User: What chemical problem does this site on 7,8-dihydroneopterin aldolase, from an Oscillospiraceae bacterium, pose for a 68-residue minibinder?

Target: MEECETMTSDRIIIKGLEIFAHHGVLPEEKRDGQYFYLDIELSVDLSAASVSDELGDTINYDEVCRIAGEVMTASVYDLIEKAAGEVCTALLKAFPTVEQVDLTLRKPSAPVCRKVDYAAVRLVRGRI

Starting binder: GRGSSSPEFRRILDERKRLAEEYAAKGNKLAEKMPYGLDWIEENPEKYSVEELQFMLDFSREQIEAQQ

A model of the two together, with the target as the first chain:
């Protein structure tokens, strides 16, 4: 029997959470805003909820989306790295049972010199 | 729901503006940027409860104070 790893492989997954926000270095980005998208994976042990069918045994993903959206819109940052970091911090604080947040913040309208589908940052944050 | 009809909803938005102005006057860079998102919230009040707006205000206050 293989030894238990230090972190569960179970994930709660949210893909493509759309949020209108004003992050960006350029004045017109701050003034006009644009759509950002969050892809969120939460490492959390789901074994109890998978048996009990009790909401109290898992993480409410509607609440995850609400908190992520509120943090994304509560402040205006220059860098999406900062915005993504704040969302990770808030999710770890709000959900004590989450072992790790793996989060990608996508910025499709990034003002770059070549055509891209988006620019993005990916942060992986655990508890220490 | 219709968020902008509540006195509490309006109070929270007004307090957020006041906080931003106070700290921007002290040179706080985060506070200087806070007004940019207010138009979206005011145009989309149905997306926010009073409780959510209060969270956003408290979060912003904490951030601004930590940078001061």
């Amino acid at each position: 029997m293989e030894e238990c790893e230090t972190m569960t492989s179970d994930r709660i997954i949210i893909k493509g959470l759309e949020i209108f926000a004003h992050h960006g270095v350029l004045p017109e980005e701050k003034r006009d805003g644009q759509y950002f998208y969050l892809d969120i994976e939460l490492s959390v042990d789901l074994s109890a909820a998978s048996v009990s069918d009790e909401l109290g045994d898992t993480i409410n993903y509607d609440e995850v989306c609400r908190i992520a959206g509120e943090v994304m819109t509560a402040s205006v940052y220059d860098l999406i790295e900062k915005a993504a970091g704040e969302v990770c911090t808030a999710l770890l604080k709000a959900f004590p049972t989450v072992e790790q947040v793996d989060l990608t913040l996508r910025k499709p309208s990034a003002p770059v010199c070549r055509k891209v589908d988006y620019a993005a940052v990916r942060l992986v944050r655990g508890r220490i | 729901g219709r968020g902008s009809s509540s006195p509490e909803f309006r109070r929270i938005l007004d307090e957020r503006k006041r906080l931003a102005e106070e700290y921007a006057a002290k040179g706080n860079k985060l506070a200087e940027k806070m007004p940019y998102g207010l138009d979206w919230i005011e145009e989309n009040p149905e997306k926010y409860s009073v409780e959510e707006l209060q969270f956003m205000l408290d979060f912003s206050r904490e951030q601004i104070e930590a940078q001061q």

Advisor: The binder must cover greasy groups while accommodating the charges around them. The target presents Val71, Ala74, Val76 and Tyr77 among Lys30, Glu70, Asp78 and Glu86, on helices and loops. All structures and binding effects here are model predictions, not experimental findings.

User: What does R16Y+Q63H do? Binder Arg16, in helix 1, hydrogen-bonds to the target's Ala74 backbone, and Gln63, in helix 3, to target Tyr77 and Glu86.

Advisor: It is expected to reduce affinity greatly. The mutant cannot be placed reliably. Rings may fail to reproduce those hydrogen bonds, but either mutation could be responsible.

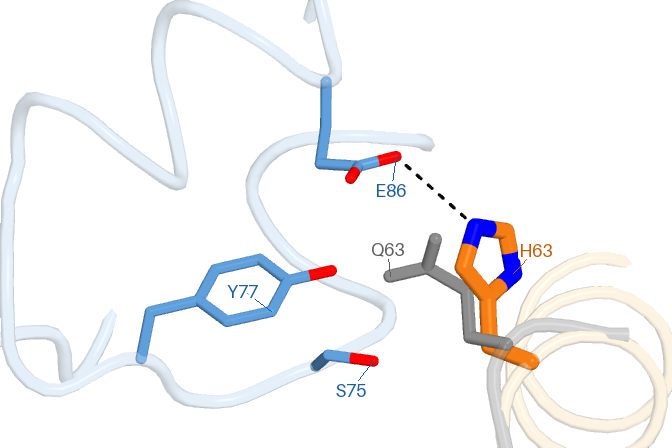
Q63H near target Ser75, Tyr77 and Glu86, with the old side chain gray, the new orange and target residues blue. Throughout, dashed lines are the polar contacts of just the one model drawn; the text follows the consensus of the predictions, so the two can differ.

User: And L30Y+Y36G, in helix 2? Leu30 rests against target Tyr77, and Tyr36 against target His22, Lys30 and Arg31.

Advisor: Predicted binding is sharply reduced, and the pose is uncertain. Glycine removes a broad contact surface and tyrosine may crowd position 30; their effects cannot be separated.

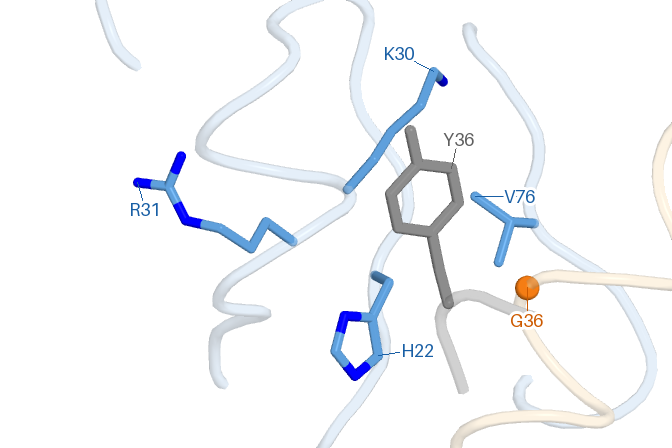
Y36G with target His22, Lys30, Arg31 and Val76.

User: What about Q63L alone, at the partner of target Tyr77 and Glu86?

Advisor: This mutant is far inferior by the score, with no dependable placement. Leucine is similar in size but cannot hydrogen-bond, suggesting that the amide matters.

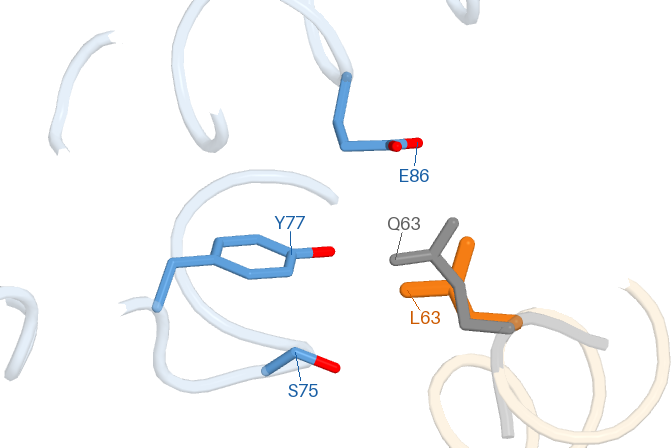
Q63L with target Ser75, Tyr77 and Glu86.

User: How does K33N+Y36L fare? Lys33, in helix 2, touches target Lys30 and Val76 and forms a salt bridge with Asp78; Tyr36 meets target His22, Lys30 and Arg31.

Advisor: The pair is expected to hurt, and its geometry is unresolved. Losing either the positive charge or the aromatic ring could explain that.

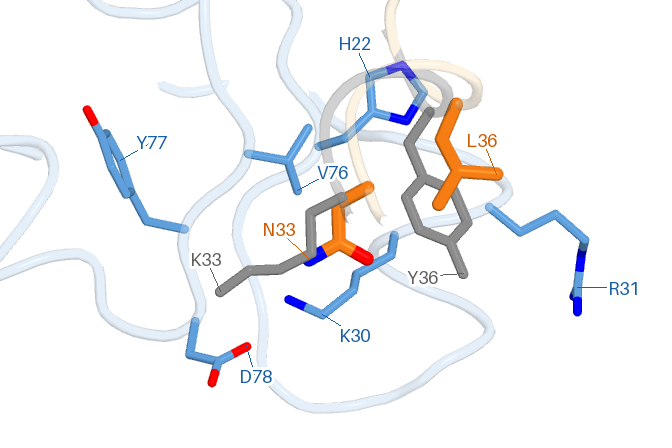
K33N+Y36L with target His22, Lys30, Arg31, Val76, Tyr77 and Asp78.

User: Suppose L30V shortens the side chain facing target Tyr77?

Advisor: Predicted binding is reduced. No trustworthy pose emerges, but valine may fall short of the ring, and its branching near the backbone suits helices less well.

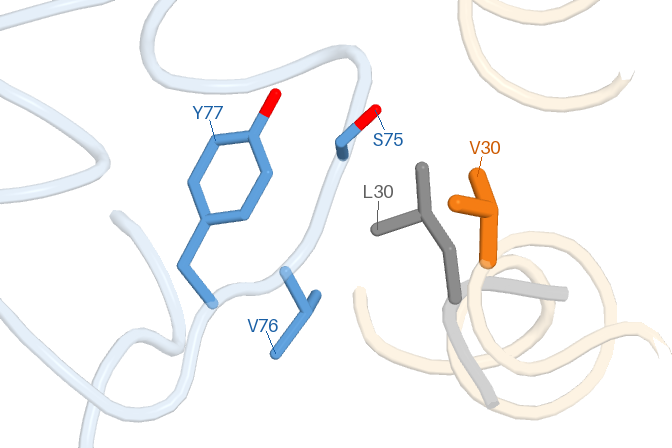
L30V with target Ser75, Val76 and Tyr77.

User: Met56, in helix 3, lies against target Glu70, Thr73 and Ala74. What happens with M56R?

Advisor: It is expected to hurt badly, and the binder's position becomes unclear. Despite the nearby glutamate, a bulky charged group may fit poorly against Ala74.

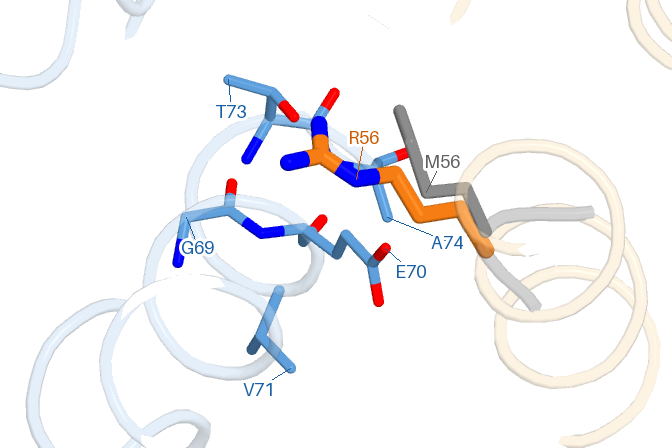
M56R laid onto the earlier design's pose, with target Gly69, Glu70, Val71, Thr73 and Ala74.

User: And K33L by itself, at the lysine paired with target Asp78?

Advisor: Predicted binding is greatly reduced, with no convincing arrangement. Leucine keeps hydrocarbon for Val76 but offers Asp78 no charge, which is the likely cost.

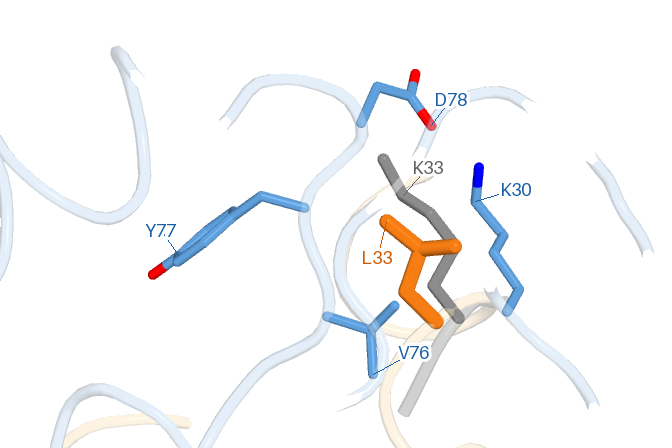
K33L laid onto the earlier design's pose, with target Lys30, Val76, Tyr77 and Asp78.

User: What if M56S replaces the methionine beside target Glu70, Thr73 and Ala74?

Advisor: The mutant is much inferior by the score, and its pose is doubtful. Small, polar serine probably leaves that patch uncovered.

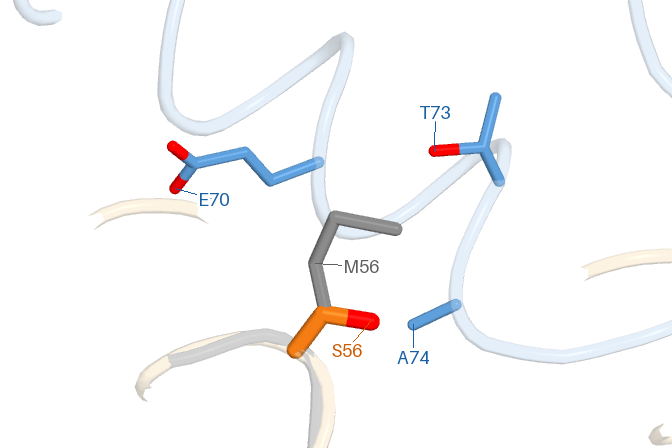
M56S laid onto the earlier design's pose, with target Glu70, Thr73 and Ala74.

User: And M56V, facing the same patch?

Advisor: It is expected to reduce affinity steeply, again without a reliable complex. Being nonpolar seems insufficient; methionine's length and flexibility may matter too.

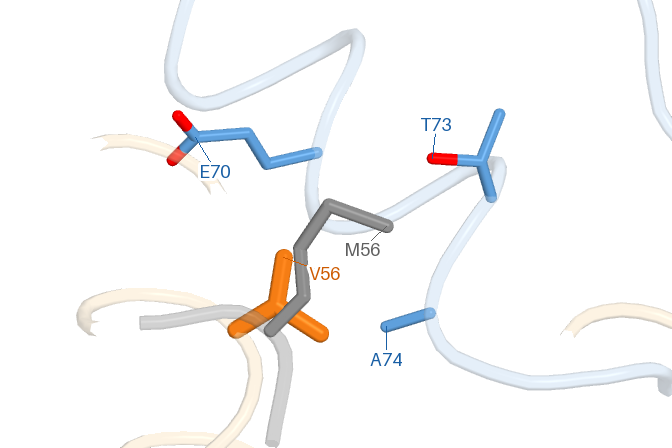
M56V with target Glu70, Thr73 and Ala74.

User: What does L30G do at the contact with target Tyr77?

Advisor: Predicted binding is heavily reduced. The placement is uncertain, but glycine presumably leaves the ring bare and may loosen helix 2.

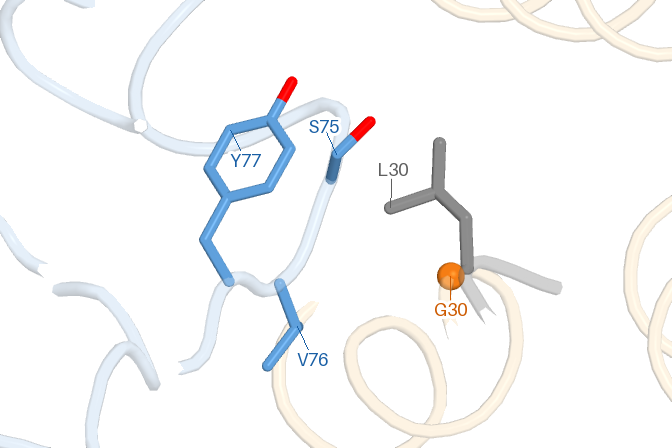
L30G laid onto the earlier design's pose, with target Ser75, Val76 and Tyr77.

User: How about Q63A, trimming the side chain that reaches target Tyr77 and Glu86?

Advisor: It is expected to hurt, and no clear pose results. Like leucine, alanine cannot make the side-chain hydrogen bonds, which probably explains both losses.

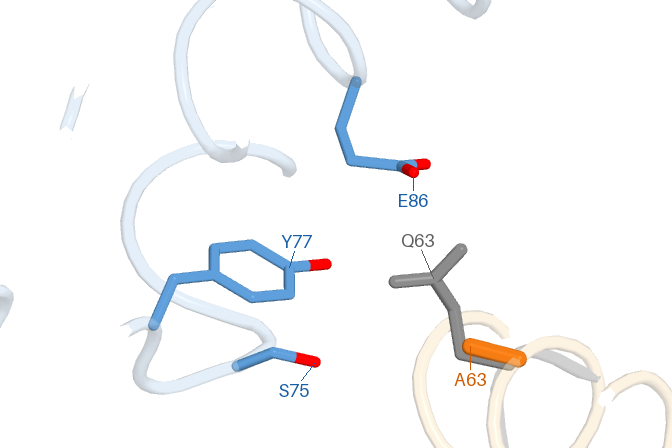
Q63A with target Ser75, Tyr77 and Glu86.

User: What of R16Y+L30I, changing the partners of the target's Ala74 backbone and Tyr77?

Advisor: This mutant is inferior by the score and cannot be positioned with confidence. Either a lost hydrogen bond or isoleucine's different shape could be the cause. The starting binder remains the best design so far.

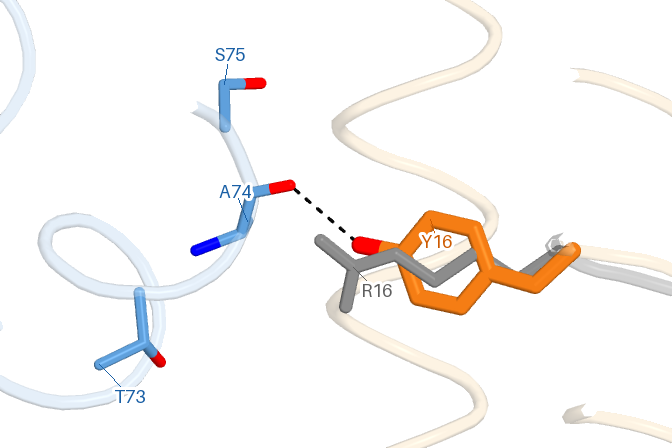
R16Y with target Thr73, Ala74 and Ser75.

User: Gly37, in helix 2, only grazes target His22 and Val76. What does G37L do?

Advisor: It is expected to enhance affinity and is carried forward. Leu37 settles against target Ser75 and Val76, probably filling a gap while steadying the helix. Binder Trp40 gains contact with target His22. Binder Glu52 and Met56 lose contact with target Glu70, which may also ease repulsion between the glutamates.

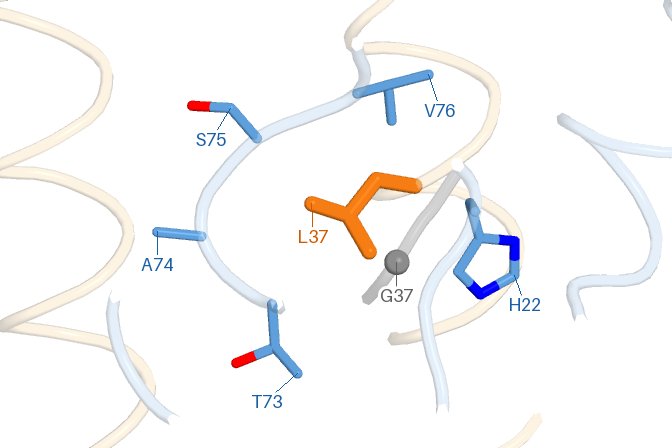
G37L with target His22, Thr73, Ala74, Ser75 and Val76.

User: On that design, what about K33E? Lys33 touches target Lys30 and Val76 and still pairs with Asp78.

Advisor: Predicted binding is reduced against the best design so far. Glu33 keeps touching Val76 and forms a salt bridge with target Lys30, but puts negative charge near Asp78. Binder Leu37 also loses contact with target Ser75, and Gln63 sits less snugly against Glu86. The new bridge apparently cannot replace the old one.

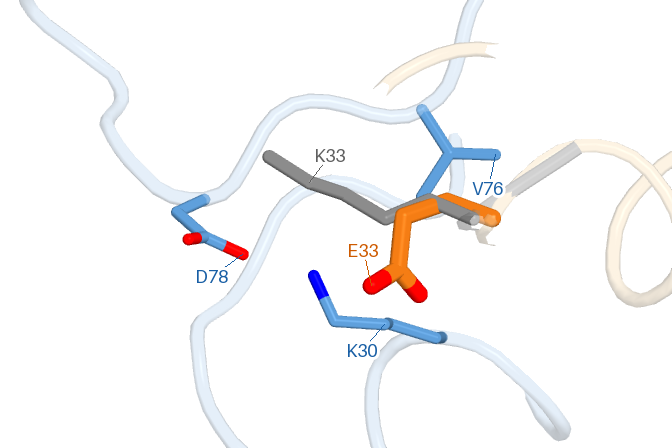
K33E with target Lys30, Val76 and Asp78.

User: And M56I, now that Met56 rests only against target Ala74?

Advisor: This mutation is expected to hurt. Ile56 still touches Ala74, but binder Gln63 loses its hydrogen bond and contact with target Glu86. Isoleucine's stiffer, branched shape may shift helix 3.

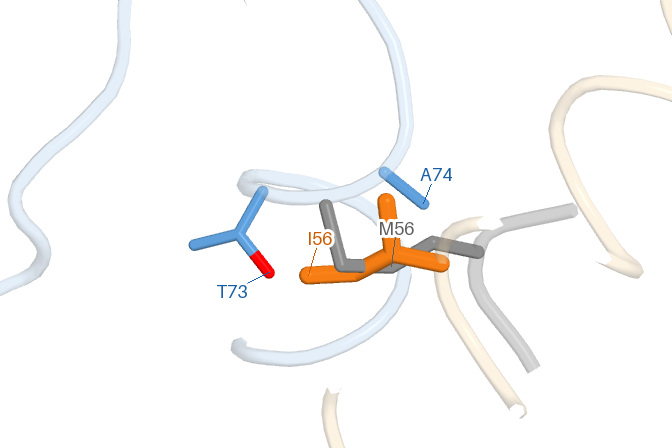
M56I with target Thr73 and Ala74.

User: Met34, in helix 2, just brushes target Ala74, Ser75 and Val76. How does M34Q compare?

Advisor: Predicted binding is improved, so M34Q joins G37L in the best design so far. Gln34 hydrogen-bonds to target Ser75 and the Val76 backbone. Its amide likely satisfies polar loop groups that methionine left unpartnered.

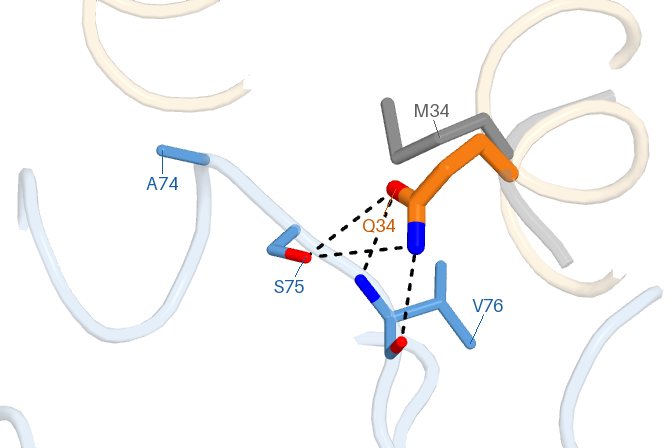
M34Q with target Ala74, Ser75 and Val76.

User: What about K47N+L57K? Neither Lys47, in a loop, nor Leu57, in helix 3, touches the target consistently.

Advisor: The mutant is superior by the score, and both mutations are kept. Neither new residue makes a lasting target contact, so the interface does not explain the gain, and neither mutation can be credited alone.

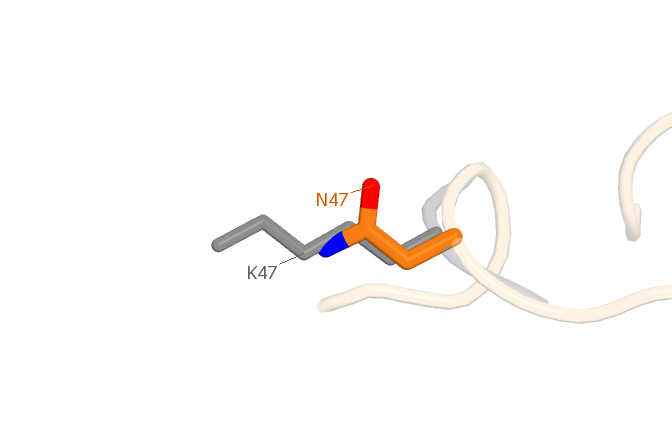
K47N, with no target residue close enough to be drawn.

User: Which design is best overall?

Advisor: The one carrying M34Q+G37L+K47N+L57K. Its predicted binding is greatly improved over the start, and its interface is modelled with confidence.

Final binder: GRGSSSPEFRRILDERKRLAEEYAAKGNKLAEKQPYLLDWIEENPENYSVEELQFMKDFSREQIEAQQ

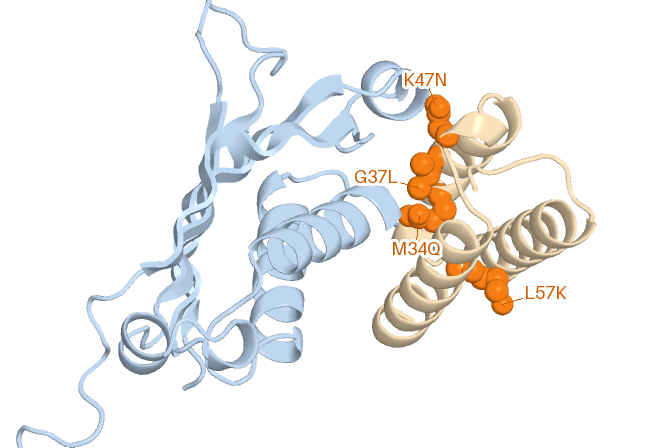
The whole final complex, with the target pale blue, the binder pale orange and side chains that differ from the start as orange spheres.

User: So what does this target want from a binder?

Advisor: The predictions favor a close fit around the target's Ala74 to Asp78 stretch, with each polar group suitably partnered. On binder helix 2, that means leucine at 30 against Tyr77, lysine at 33 for Asp78, glutamine at 34 for Ser75 and the Val76 backbone, and leucine at 37 against Ser75 and Val76. On helix 3, they favor flexible methionine at 56 over Ala74 and glutamine at 63 linking Tyr77 and Glu86.

Other binder contacts are less well tested. Arg16 bonds to the Ala74 backbone and Tyr36 lies against target Pro27, Lys30 and Arg31, but both change only in paired mutations. Trp40 meets target Phe20, His22 and Asp32, Phe55 meets Glu70, and Phe59 meets Val71 and Ala74; none of these aromatics is varied.

The predictions argue against shrinking Leu30, putting a neutral or acidic residue at 33, leaving glycine at 37, replacing Met56 with a charged, small or β-branched side chain, and removing the amide at 63.